Reading a designed interface: a 70-residue minibinder against a Spo0A domain

The target is a domain-sized protein from Lachnospiraceae, annotated as sporulation initiation factor Spo0A, and the binder is a helical minibinder of 70 residues.

Target sequence: MTDNIYTWTPIDIRLNRRLTLLLNRLEISPKLKGYLYLKCALSLCINDTEYLTGITKKLYPFIAGNYNTSAAAVERAIRTSIDILWHSHARMTYQELTNCFSDERPTNAQFIALLTHTILFL
Starting binder sequence: SEIERKRKRLLRKFKRLVRKLQKRKLSPSVKQRIKNALKFSKEFAKAGDNKRHIAFLRIFIVIFEAELKQ

Here is the predicted structure of the unmutated complex.
């Protein structure tokens, strides 16, 4: 399923495919709601980095409206996906992709920001 | 211009966050991240690529604000 908050275009199709491959490399399960919310979050931030200035007040509510859920549920689902990644071999893949070798689990905001950086500036 | 004004405002905030971080004892990885971020910010300014510079600054403001809260 391809969820996009903008009019569908060939550029959006390419970004969706790239994000799918990225999430798969990070072993984030498409069976978890965090998969959909992260793909949406990254798509939004890549298309308009102003979403990064208001993750709690802007990004999460927008995603929540898109999926008929709450901002709190969006936050929790993303956090769950990151927790699973951080306790798996995918931690090293994340660290390599973002060039961030911290021993501390990233916050949702750090995770979203660092992956946005990877896509925009690689 | 509006874009130039926005870029300058974000650059001031980015630099302020860097100064706050540099007053702490930092891990080698955080020190390297600051060094790289300063380098790339200067490169975007030199190239005059205001839109990419704004995107870069927004990203690193998030990252550095989170680092300060640890």
């Amino acid at each position: 399923m391809t969820d996009n908050i903008y009019t569908w275009t060939p550029i959006d199709i390419r970004l969706n495919r790239r994000l799918t491959l990225l999430l798969n490399r990070l072993e984030i399960s498409p069976k978890l709601k965090g998969y959909l919310y992260l793909k949406c979050a990254l798509s939004l931030c890549i298309n308009d980095t102003e979403y990064l200035t208001g993750i709690t007040k802007k990004l999460y509510p927008f995603i929540a409206g898109n999926y008929n859920t709450s901002a709190a549920a969006v936050e929790r689902a993303i956090r769950t996906s990151i927790d699973i990644l951080w306790h798996s071999h995918a931690r090293m893949t994340y660290q390599e992709l973002t060039n961030c070798f911290s021993d501390e689990r990233p916050t949702n905001a750090q995770f979203i920001a660092l992956l946005t950086h990877t896509i925009l500036f690689l | 211009s509006e874009i130039e004004r926005k870029r300058k405002r974000l650059l001031r905030k980015f630099k302020r966050l860097v100064r706050k971080l540099q007053k702490r004892k930092l891990s080698p990885s955080v020190k390297q991240r600051i060094k790289n971020a300063l380098k790339f910010s200067k490169e975007f300014a030199k190239a005059g690529d205001n839109k990419r510079h704004i995107a870069f600054l927004r990203i690193f403001i998030v990252i550095f604000e989170a680092e300060l809260k640890q």

Spo0A is best known as a master regulator of spore formation in bacteria. The site used here combines several pieces of the target: a short helical stretch from Thr49 to Thr53, a longer one from Ala109 to Phe121, and the loop from Asn99 to Thr107. Together they offer a greasy groove (Leu52, Ala113, Leu114, Phe121) with a polar rim (Thr49, Glu50, Glu104, Thr107, Gln110, His117).

The starting binder meets this site mostly with its third helix. Its Ile59 and Val62 sit in the groove, touching the target's Leu52 and Ala113. Phe56 and Phe60 lie against the target's His117, with Phe56 also reaching Phe121. Arg58 hydrogen-bonds to the target's Thr49. Phe44, on the second helix, adds a contact with Phe121. Every structure and every change in binding described below is a computer prediction, and no experiment has checked either. Each mutant is compared with the running best, which at first is the starting binder.

The first mutant is p.Phe44Trp/p.Ala66Tyr. Phe44 rests against the target's Phe121, and Ala66, near the end of helix 3, sits against the target's Gln110. Predicted affinity decreases sharply, so the running best is unchanged. Trp44 keeps the Phe121 contact and Tyr66 adds Ala109 to Gln110, so the contacts do not explain the loss. Because the two substitutions came together, neither can be blamed alone.

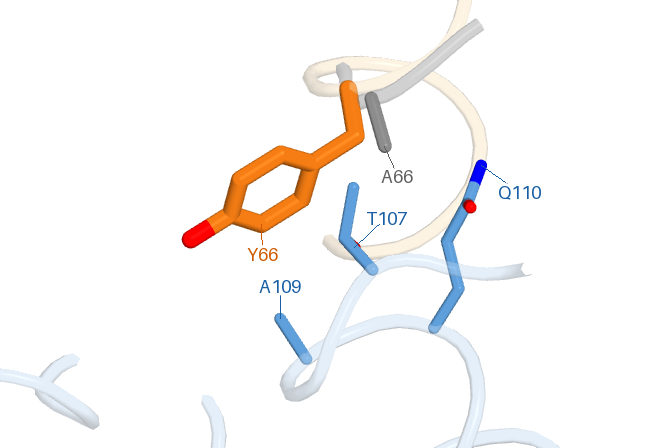
Close-up of p.Ala66Tyr, with the old side chain in gray, the new one in orange and the target's Thr107, Ala109 and Gln110 in blue. Throughout, dashed lines are the polar contacts of just the one model drawn; a bond that most other predictions lack is treated as absent in the text.

The next mutant is p.Arg52Met/p.Gln70Lys. Arg52 lies against the target's Phe121, while Gln70, in the binder's tail, only grazes the target's Glu104. The pair underperforms in silico by a wide margin and is not carried forward. Met52 still touches Phe121, and Lys70 forms a salt bridge with Glu104, but the binder's Phe56 loses its contact with His117. The new salt bridge evidently does not rescue the pair, and which substitution does the harm stays open.

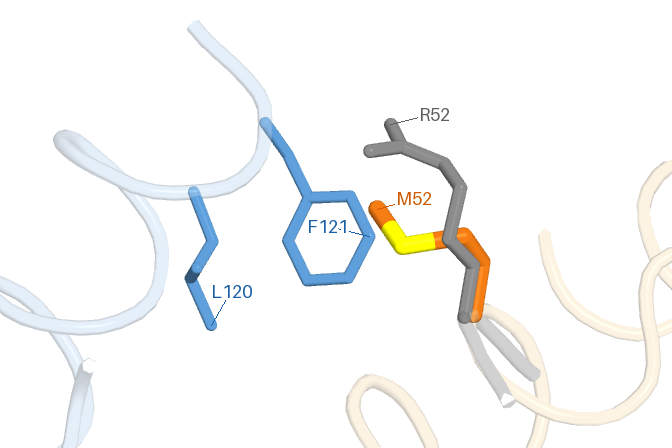
Close-up of p.Arg52Met beside the target's Leu120 and Phe121.

Now consider p.Ile63Trp. Ile63 sits on helix 3 against the target's Ala113 and Leu114, inside the greasy groove. The substitution is expected to hurt binding, and the running best stays as it is. Trp63 keeps Leu114 and picks up Gln110, but no longer touches Ala113. The likely reason is size: the indole may be too bulky for this part of the groove.

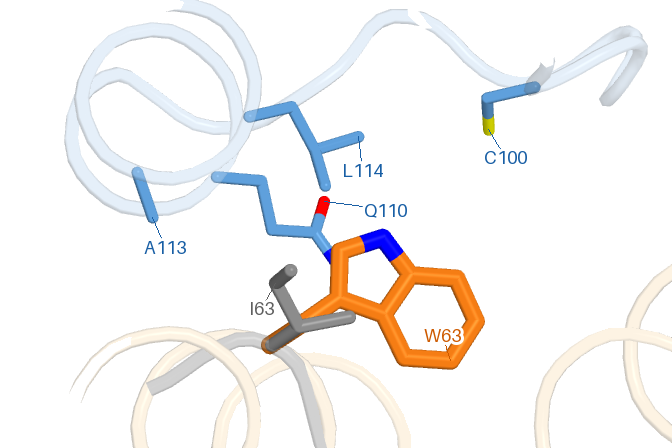
Close-up of p.Ile63Trp beside the target's Cys100, Gln110, Ala113 and Leu114.

The mutant p.Arg33Gln changes a residue on helix 2 at the edge of the interface, where Arg33 just brushes the target's Cys100 and Ser102. It outperforms the running best in silico and replaces it, so later mutants carry Gln33. The new side chain touches the target just as lightly, now at Cys100 and Leu114. Elsewhere, the backbone of Ile63 gains a hydrogen bond to the target's Gln110. Such slight contacts at position 33 leave the gain largely unexplained.

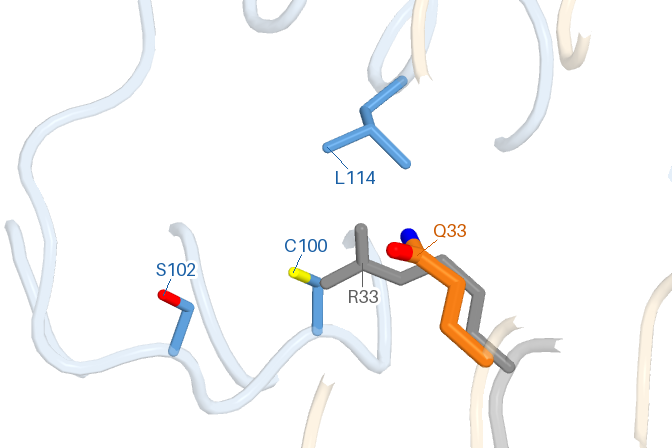
Close-up of p.Arg33Gln beside the target's Cys100, Ser102 and Leu114.

The mutant p.Arg52Ala returns to position 52, where the arginine lies against the target's Phe121. Predicted affinity decreases, and Arg52 is kept. Ala52 only skims Phe121, and the neighboring Ala55 loses its own contact with that ring. A plausible reading is that the short methyl group cannot replace the reach of the arginine.

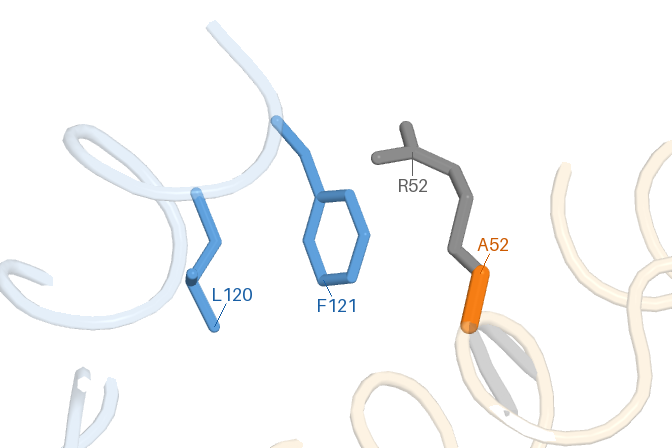
Close-up of p.Arg52Ala beside the target's Leu120 and Phe121.

The mutant p.Ala66Ile places a larger greasy side chain where Ala66 sits against the target's Gln110. It underperforms in silico by a large margin, and Ala66 stays. Ile66 touches both Ala109 and Gln110, yet Val62 loses Ala109 and Ala113, and Ala55 loses Phe121. Perhaps a bulky side chain with nothing polar to offer is poorly suited to this rim, and the groove contacts suffer for it.

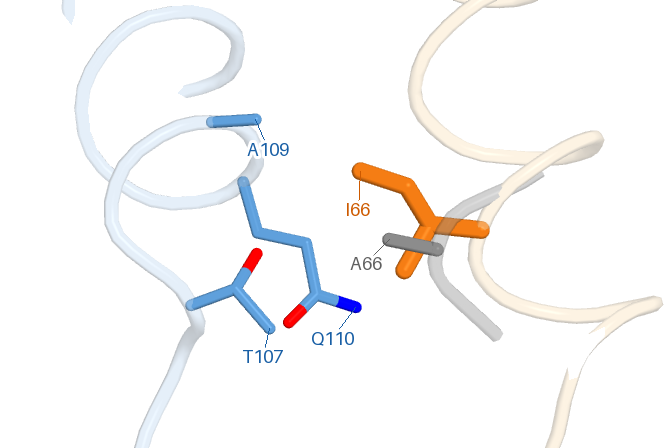
Close-up of p.Ala66Ile beside the target's Thr107, Ala109 and Gln110.

The mutant p.Phe60Trp exchanges one aromatic residue for another at a position that rests on the target's His117. Predicted affinity is essentially unchanged, and the running best keeps Phe60. Trp60 still covers His117, adds a hydrogen bond to it and reaches Leu114, while Ala55 loses its contact with Phe121. Since both side chains are flat and aromatic, it makes sense that either can serve against the histidine.

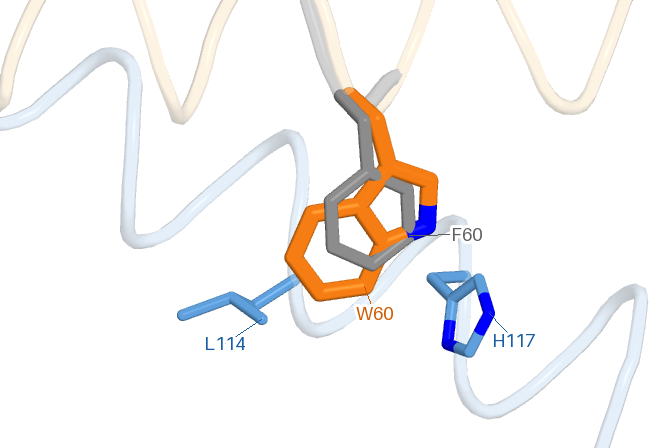
Close-up of p.Phe60Trp beside the target's Leu114 and His117.

The mutant p.Phe56Ser/p.Ala66Leu alters two helix 3 positions: Phe56, which lies against the target's His117 and Phe121, and Ala66, which sits against Gln110. The pair is expected to hurt binding badly and is dropped. Ser56 hydrogen-bonds to His117 and still touches Phe121, and Leu66 spans Ala109 and Gln110. The binder's Phe40 moves into contact with His117 and Phe121, but Ala55, Arg58 and Ile59 each lose a contact. Losing a large aromatic side chain probably matters, though Leu66 may share the blame.

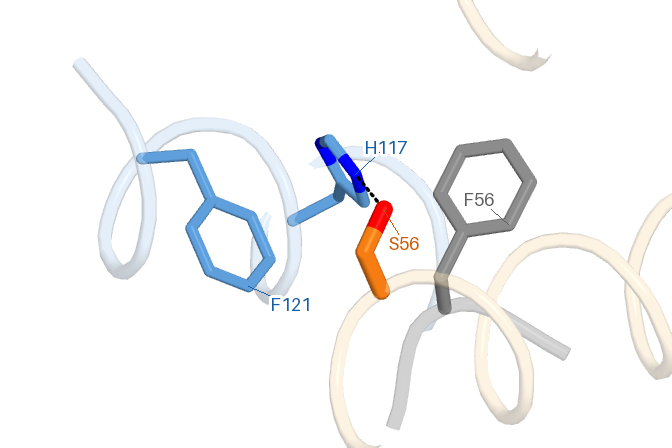
Close-up of p.Phe56Ser beside the target's His117 and Phe121.

The mutant p.Ala55Lys puts a long, charged side chain where the small Ala55 touches the target's Thr49 and Phe121. In silico it performs on a par with the running best, which is retained. Lys55 keeps both contacts, and the binder's Glu67 gains a hydrogen bond to Gln110. The flexible lysine can presumably lay its chain along the surface while its charge stays in water.

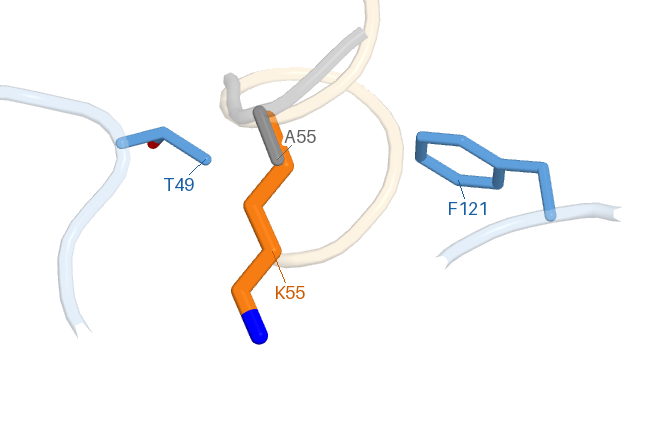
Close-up of p.Ala55Lys beside the target's Thr49 and Phe121.

The mutant p.Arg52Glu reverses the charge at position 52, where the arginine lies against the target's Phe121. Predicted affinity decreases, so the arginine remains. Glu52 scarcely meets Phe121, and Ala55 loses that ring as well. The simplest inference is that a negative charge is a poor substitute for a positive one here, on top of the weaker contact.

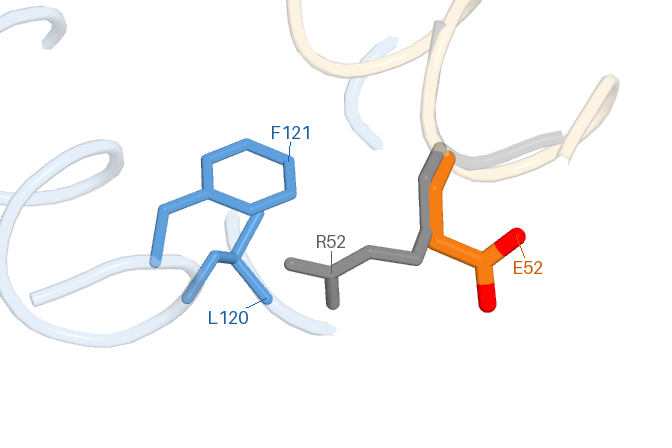
Close-up of p.Arg52Glu beside the target's Leu120 and Phe121.

The mutant p.Gln33Phe revisits the position on helix 2 where Gln33 lightly touches the target's Cys100 and Leu114. It underperforms in silico, and Gln33 stays. This happens although Phe33 settles firmly against both residues, Ser29 gains a hydrogen bond to the backbone of Phe101, and Glu67 gains one to Gln110; only Ala55's contact with Phe121 disappears. More contact is not better here, possibly because a large greasy ring is ill placed at the edge of the interface.

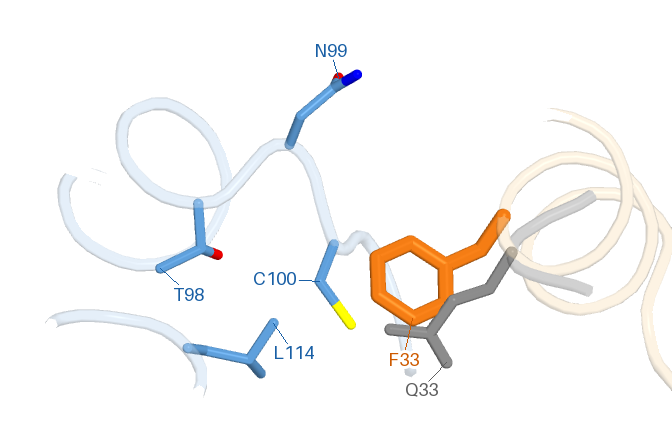
Close-up of p.Gln33Phe beside the target's Thr98, Asn99, Cys100 and Leu114.

The mutant p.Arg52Leu swaps the arginine that lies against the target's Phe121 for a purely greasy side chain. Predicted affinity decreases strongly, and the substitution is rejected. Leu52 does hold on to Phe121, but Ala55 no longer does, and the backbone of Ile63 loses its hydrogen bond to Gln110. Touching the ring is therefore not enough; the missing positive charge may be what counts.

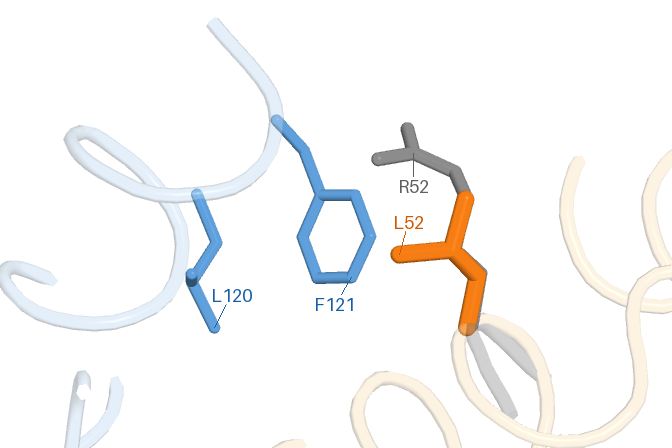
Close-up of p.Arg52Leu beside the target's Leu120 and Phe121.

The mutant p.Ala66Glu brings a negative charge to the position where Ala66 sits against the target's Gln110. It outperforms the running best in silico and takes its place, so Glu66 is carried forward with Gln33. The new side chain hydrogen-bonds to Thr107 and lies against both Ala109 and Gln110. Ile66 reached the same two residues and fared far worse, so the polar end of the glutamate, rather than its bulk, is the likely source of the gain.

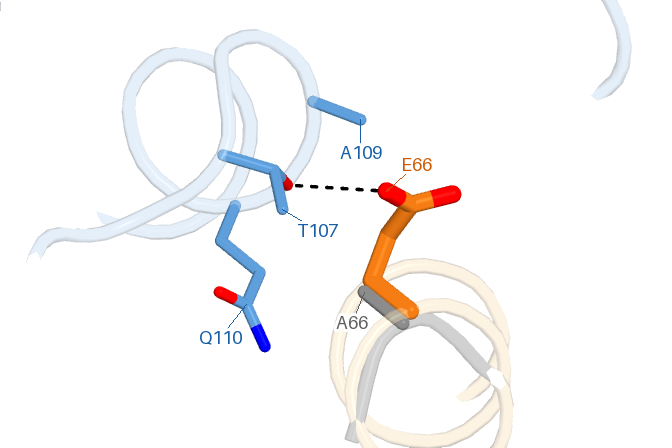
Close-up of p.Ala66Glu beside the target's Thr107, Ala109 and Gln110.

The mutant p.Phe60Ser removes the aromatic ring that rests on the target's His117. The substitution is expected to hurt binding, and Phe60 is kept. Ser60 has no lasting contact with the target, and the backbone of Ile63 loses its hydrogen bond to Gln110. Serine is probably just too small to cover the histidine, which both phenylalanine and tryptophan manage.

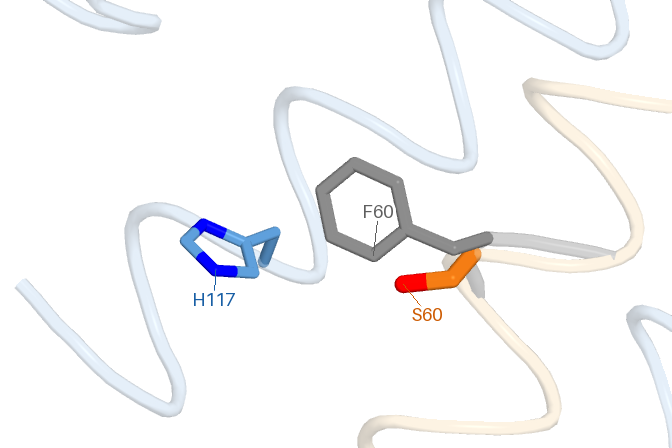
Close-up of p.Phe60Ser beside the target's His117.

The mutant p.Phe56Ile/p.Glu67Val changes Phe56, which lies against the target's His117 and Phe121, and Glu67, which only grazes Gln110. Predicted affinity holds steady, and neither substitution is carried forward. Ile56 keeps Phe121 but gives up His117, which the binder's Phe40 now touches; Glu66 also rests against Thr107. A sizeable greasy side chain at position 56 may be enough to hold Phe121, although the pair could also hide two opposing effects.

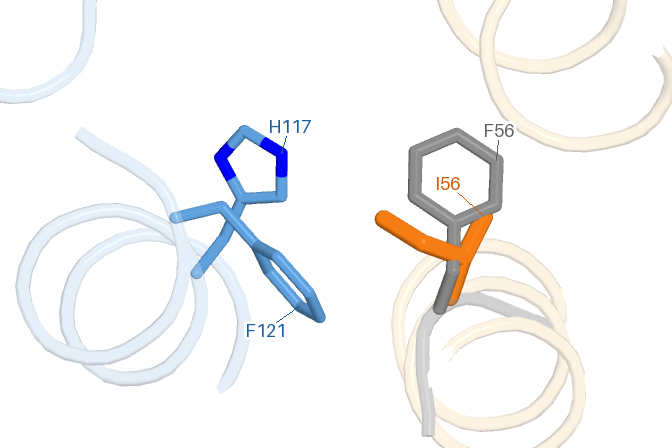
Close-up of p.Phe56Ile beside the target's His117 and Phe121.

The mutant p.Gln70Ser shortens the last residue of the chain, where Gln70 makes no lasting contact with the target. In silico the result is indistinguishable from the running best, which stays. Ser70 makes no lasting contact either, so there is little interaction to lose.

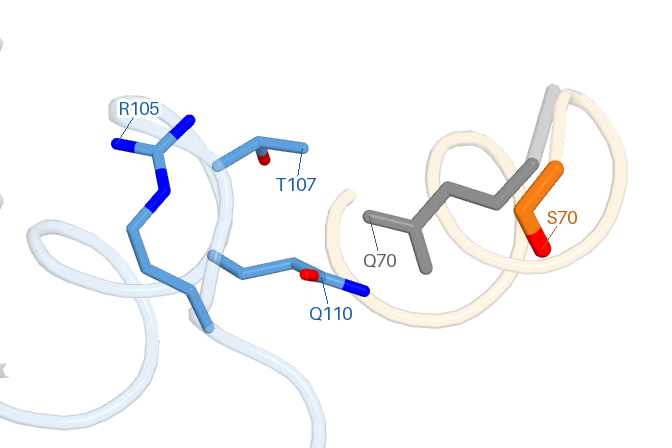
Close-up of p.Gln70Ser beside the target's Arg105, Thr107 and Gln110.

The mutant p.Arg52Lys keeps a long, positively charged side chain where Arg52 lies against the target's Phe121. Predicted affinity barely moves, and the arginine is retained. Lys52 preserves the contact with Phe121. Set beside the alanine, glutamate and leucine mutants, this suggests that length and positive charge together are what the position asks for.

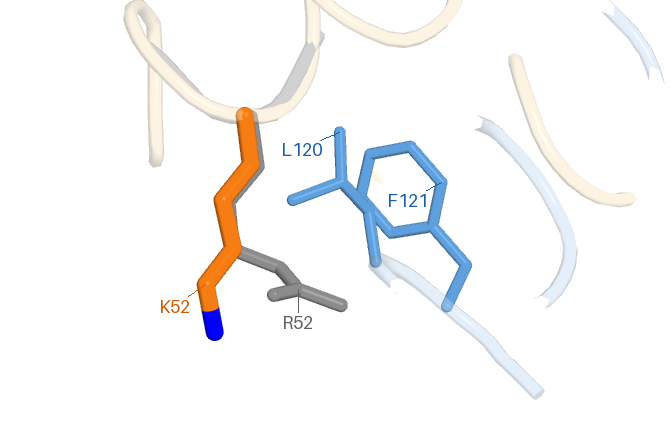
Close-up of p.Arg52Lys beside the target's Leu120 and Phe121.

The mutant p.Ala55Leu/p.Gln70Phe enlarges two side chains: Ala55, which touches the target's Thr49, and Gln70, which has no lasting contact. The pair underperforms in silico by a wide margin and is discarded. Leu55 still touches Thr49, and Phe70 merely brushes Thr107. Two added greasy groups bring almost no new contact, but the contacts alone cannot say which one costs more.

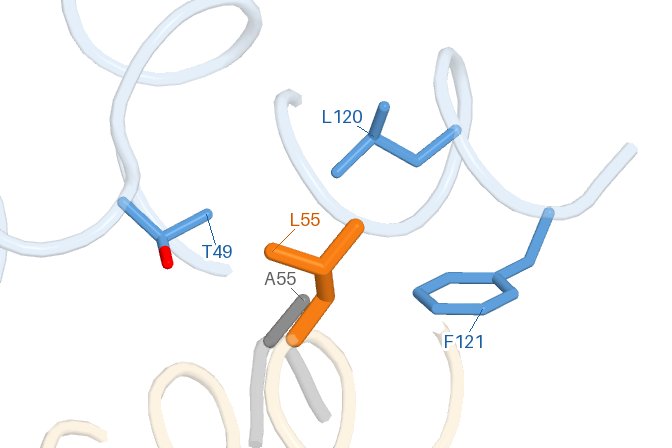
Close-up of p.Ala55Leu beside the target's Thr49, Leu120 and Phe121.

The mutant p.Ile63Val/p.Gln70Arg trims Ile63, which touches the target's Ala113 and Leu114 and hydrogen-bonds through its backbone to Gln110, and replaces the idle Gln70. The pair outperforms the running best in silico and becomes the new one. Val63 keeps Leu114 and the backbone hydrogen bond but releases Ala113, while Phe60 gains Leu114. Arg70 forms a salt bridge with Glu104 and hydrogen bonds to Gln110 and to the backbone of Arg105. The opposite charges of Arg70 and Glu104 offer a natural explanation, but the share owed to Val63 is unknown.

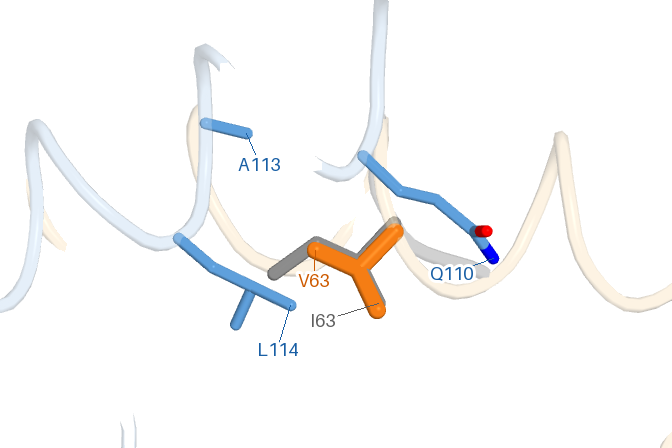
Close-up of p.Ile63Val beside the target's Gln110, Ala113 and Leu114.

This mutant is the overall best. It differs from the starting binder by p.Arg33Gln/p.Ile63Val/p.Ala66Glu/p.Gln70Arg, and its predicted affinity is far higher than that of the start.

Final binder sequence: SEIERKRKRLLRKFKRLVRKLQKRKLSPSVKQQIKNALKFSKEFAKAGDNKRHIAFLRIFIVVFEEELKR

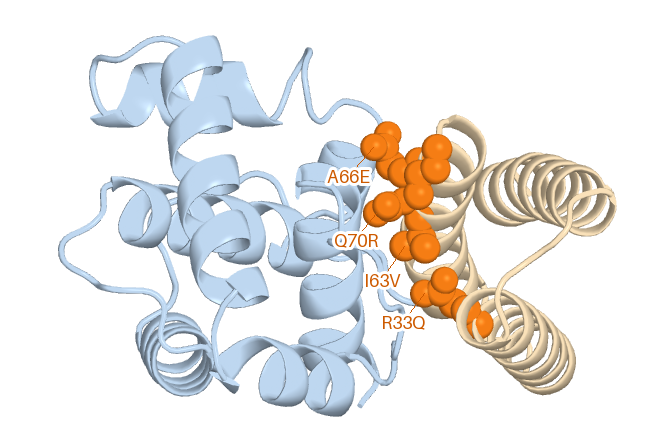
The whole final complex, with the target in pale blue, the binder in pale orange and the side chains that differ from the start as orange spheres.

Taken together, the predictions favor a binder whose third helix fills the target's groove and whose end supplies polar and charged partners to the rim. Ile59 and Val62 occupy the center of the groove, and Arg58 holds Thr49; none of the three was varied, so their importance is inferred from contacts alone. Position 60 wants an aromatic ring over His117: phenylalanine and tryptophan are predicted to be equivalent, and serine worse. Position 56 seems to want a large greasy side chain near Phe121, though both of its variants came with a second substitution. Position 52 favors a long, positively charged side chain against Phe121; arginine and lysine are predicted to serve equally, while alanine, glutamate and leucine lose ground.

At position 63, tryptophan is too much, and a compact branched side chain such as isoleucine or valine looks suitable. Position 66 favors glutamate, which can reach Thr107; isoleucine there is strongly disfavored, and tyrosine and leucine appeared only in pairs that did badly. Position 70 can pair with Glu104 through arginine, but lysine made the same salt bridge in a failing pair, so that bridge guarantees nothing. Position 55 tolerates alanine or lysine, and position 33 prefers glutamine to arginine or phenylalanine, for reasons the contacts do not settle. One loose end remains: the binder's Glu67 hydrogen-bonds to Gln110 but sits near the like-charged Glu104.

What to avoid, on these predictions, is greasy bulk at the rim, the loss of aromatic cover over His117, and the assumption that more contact means better binding.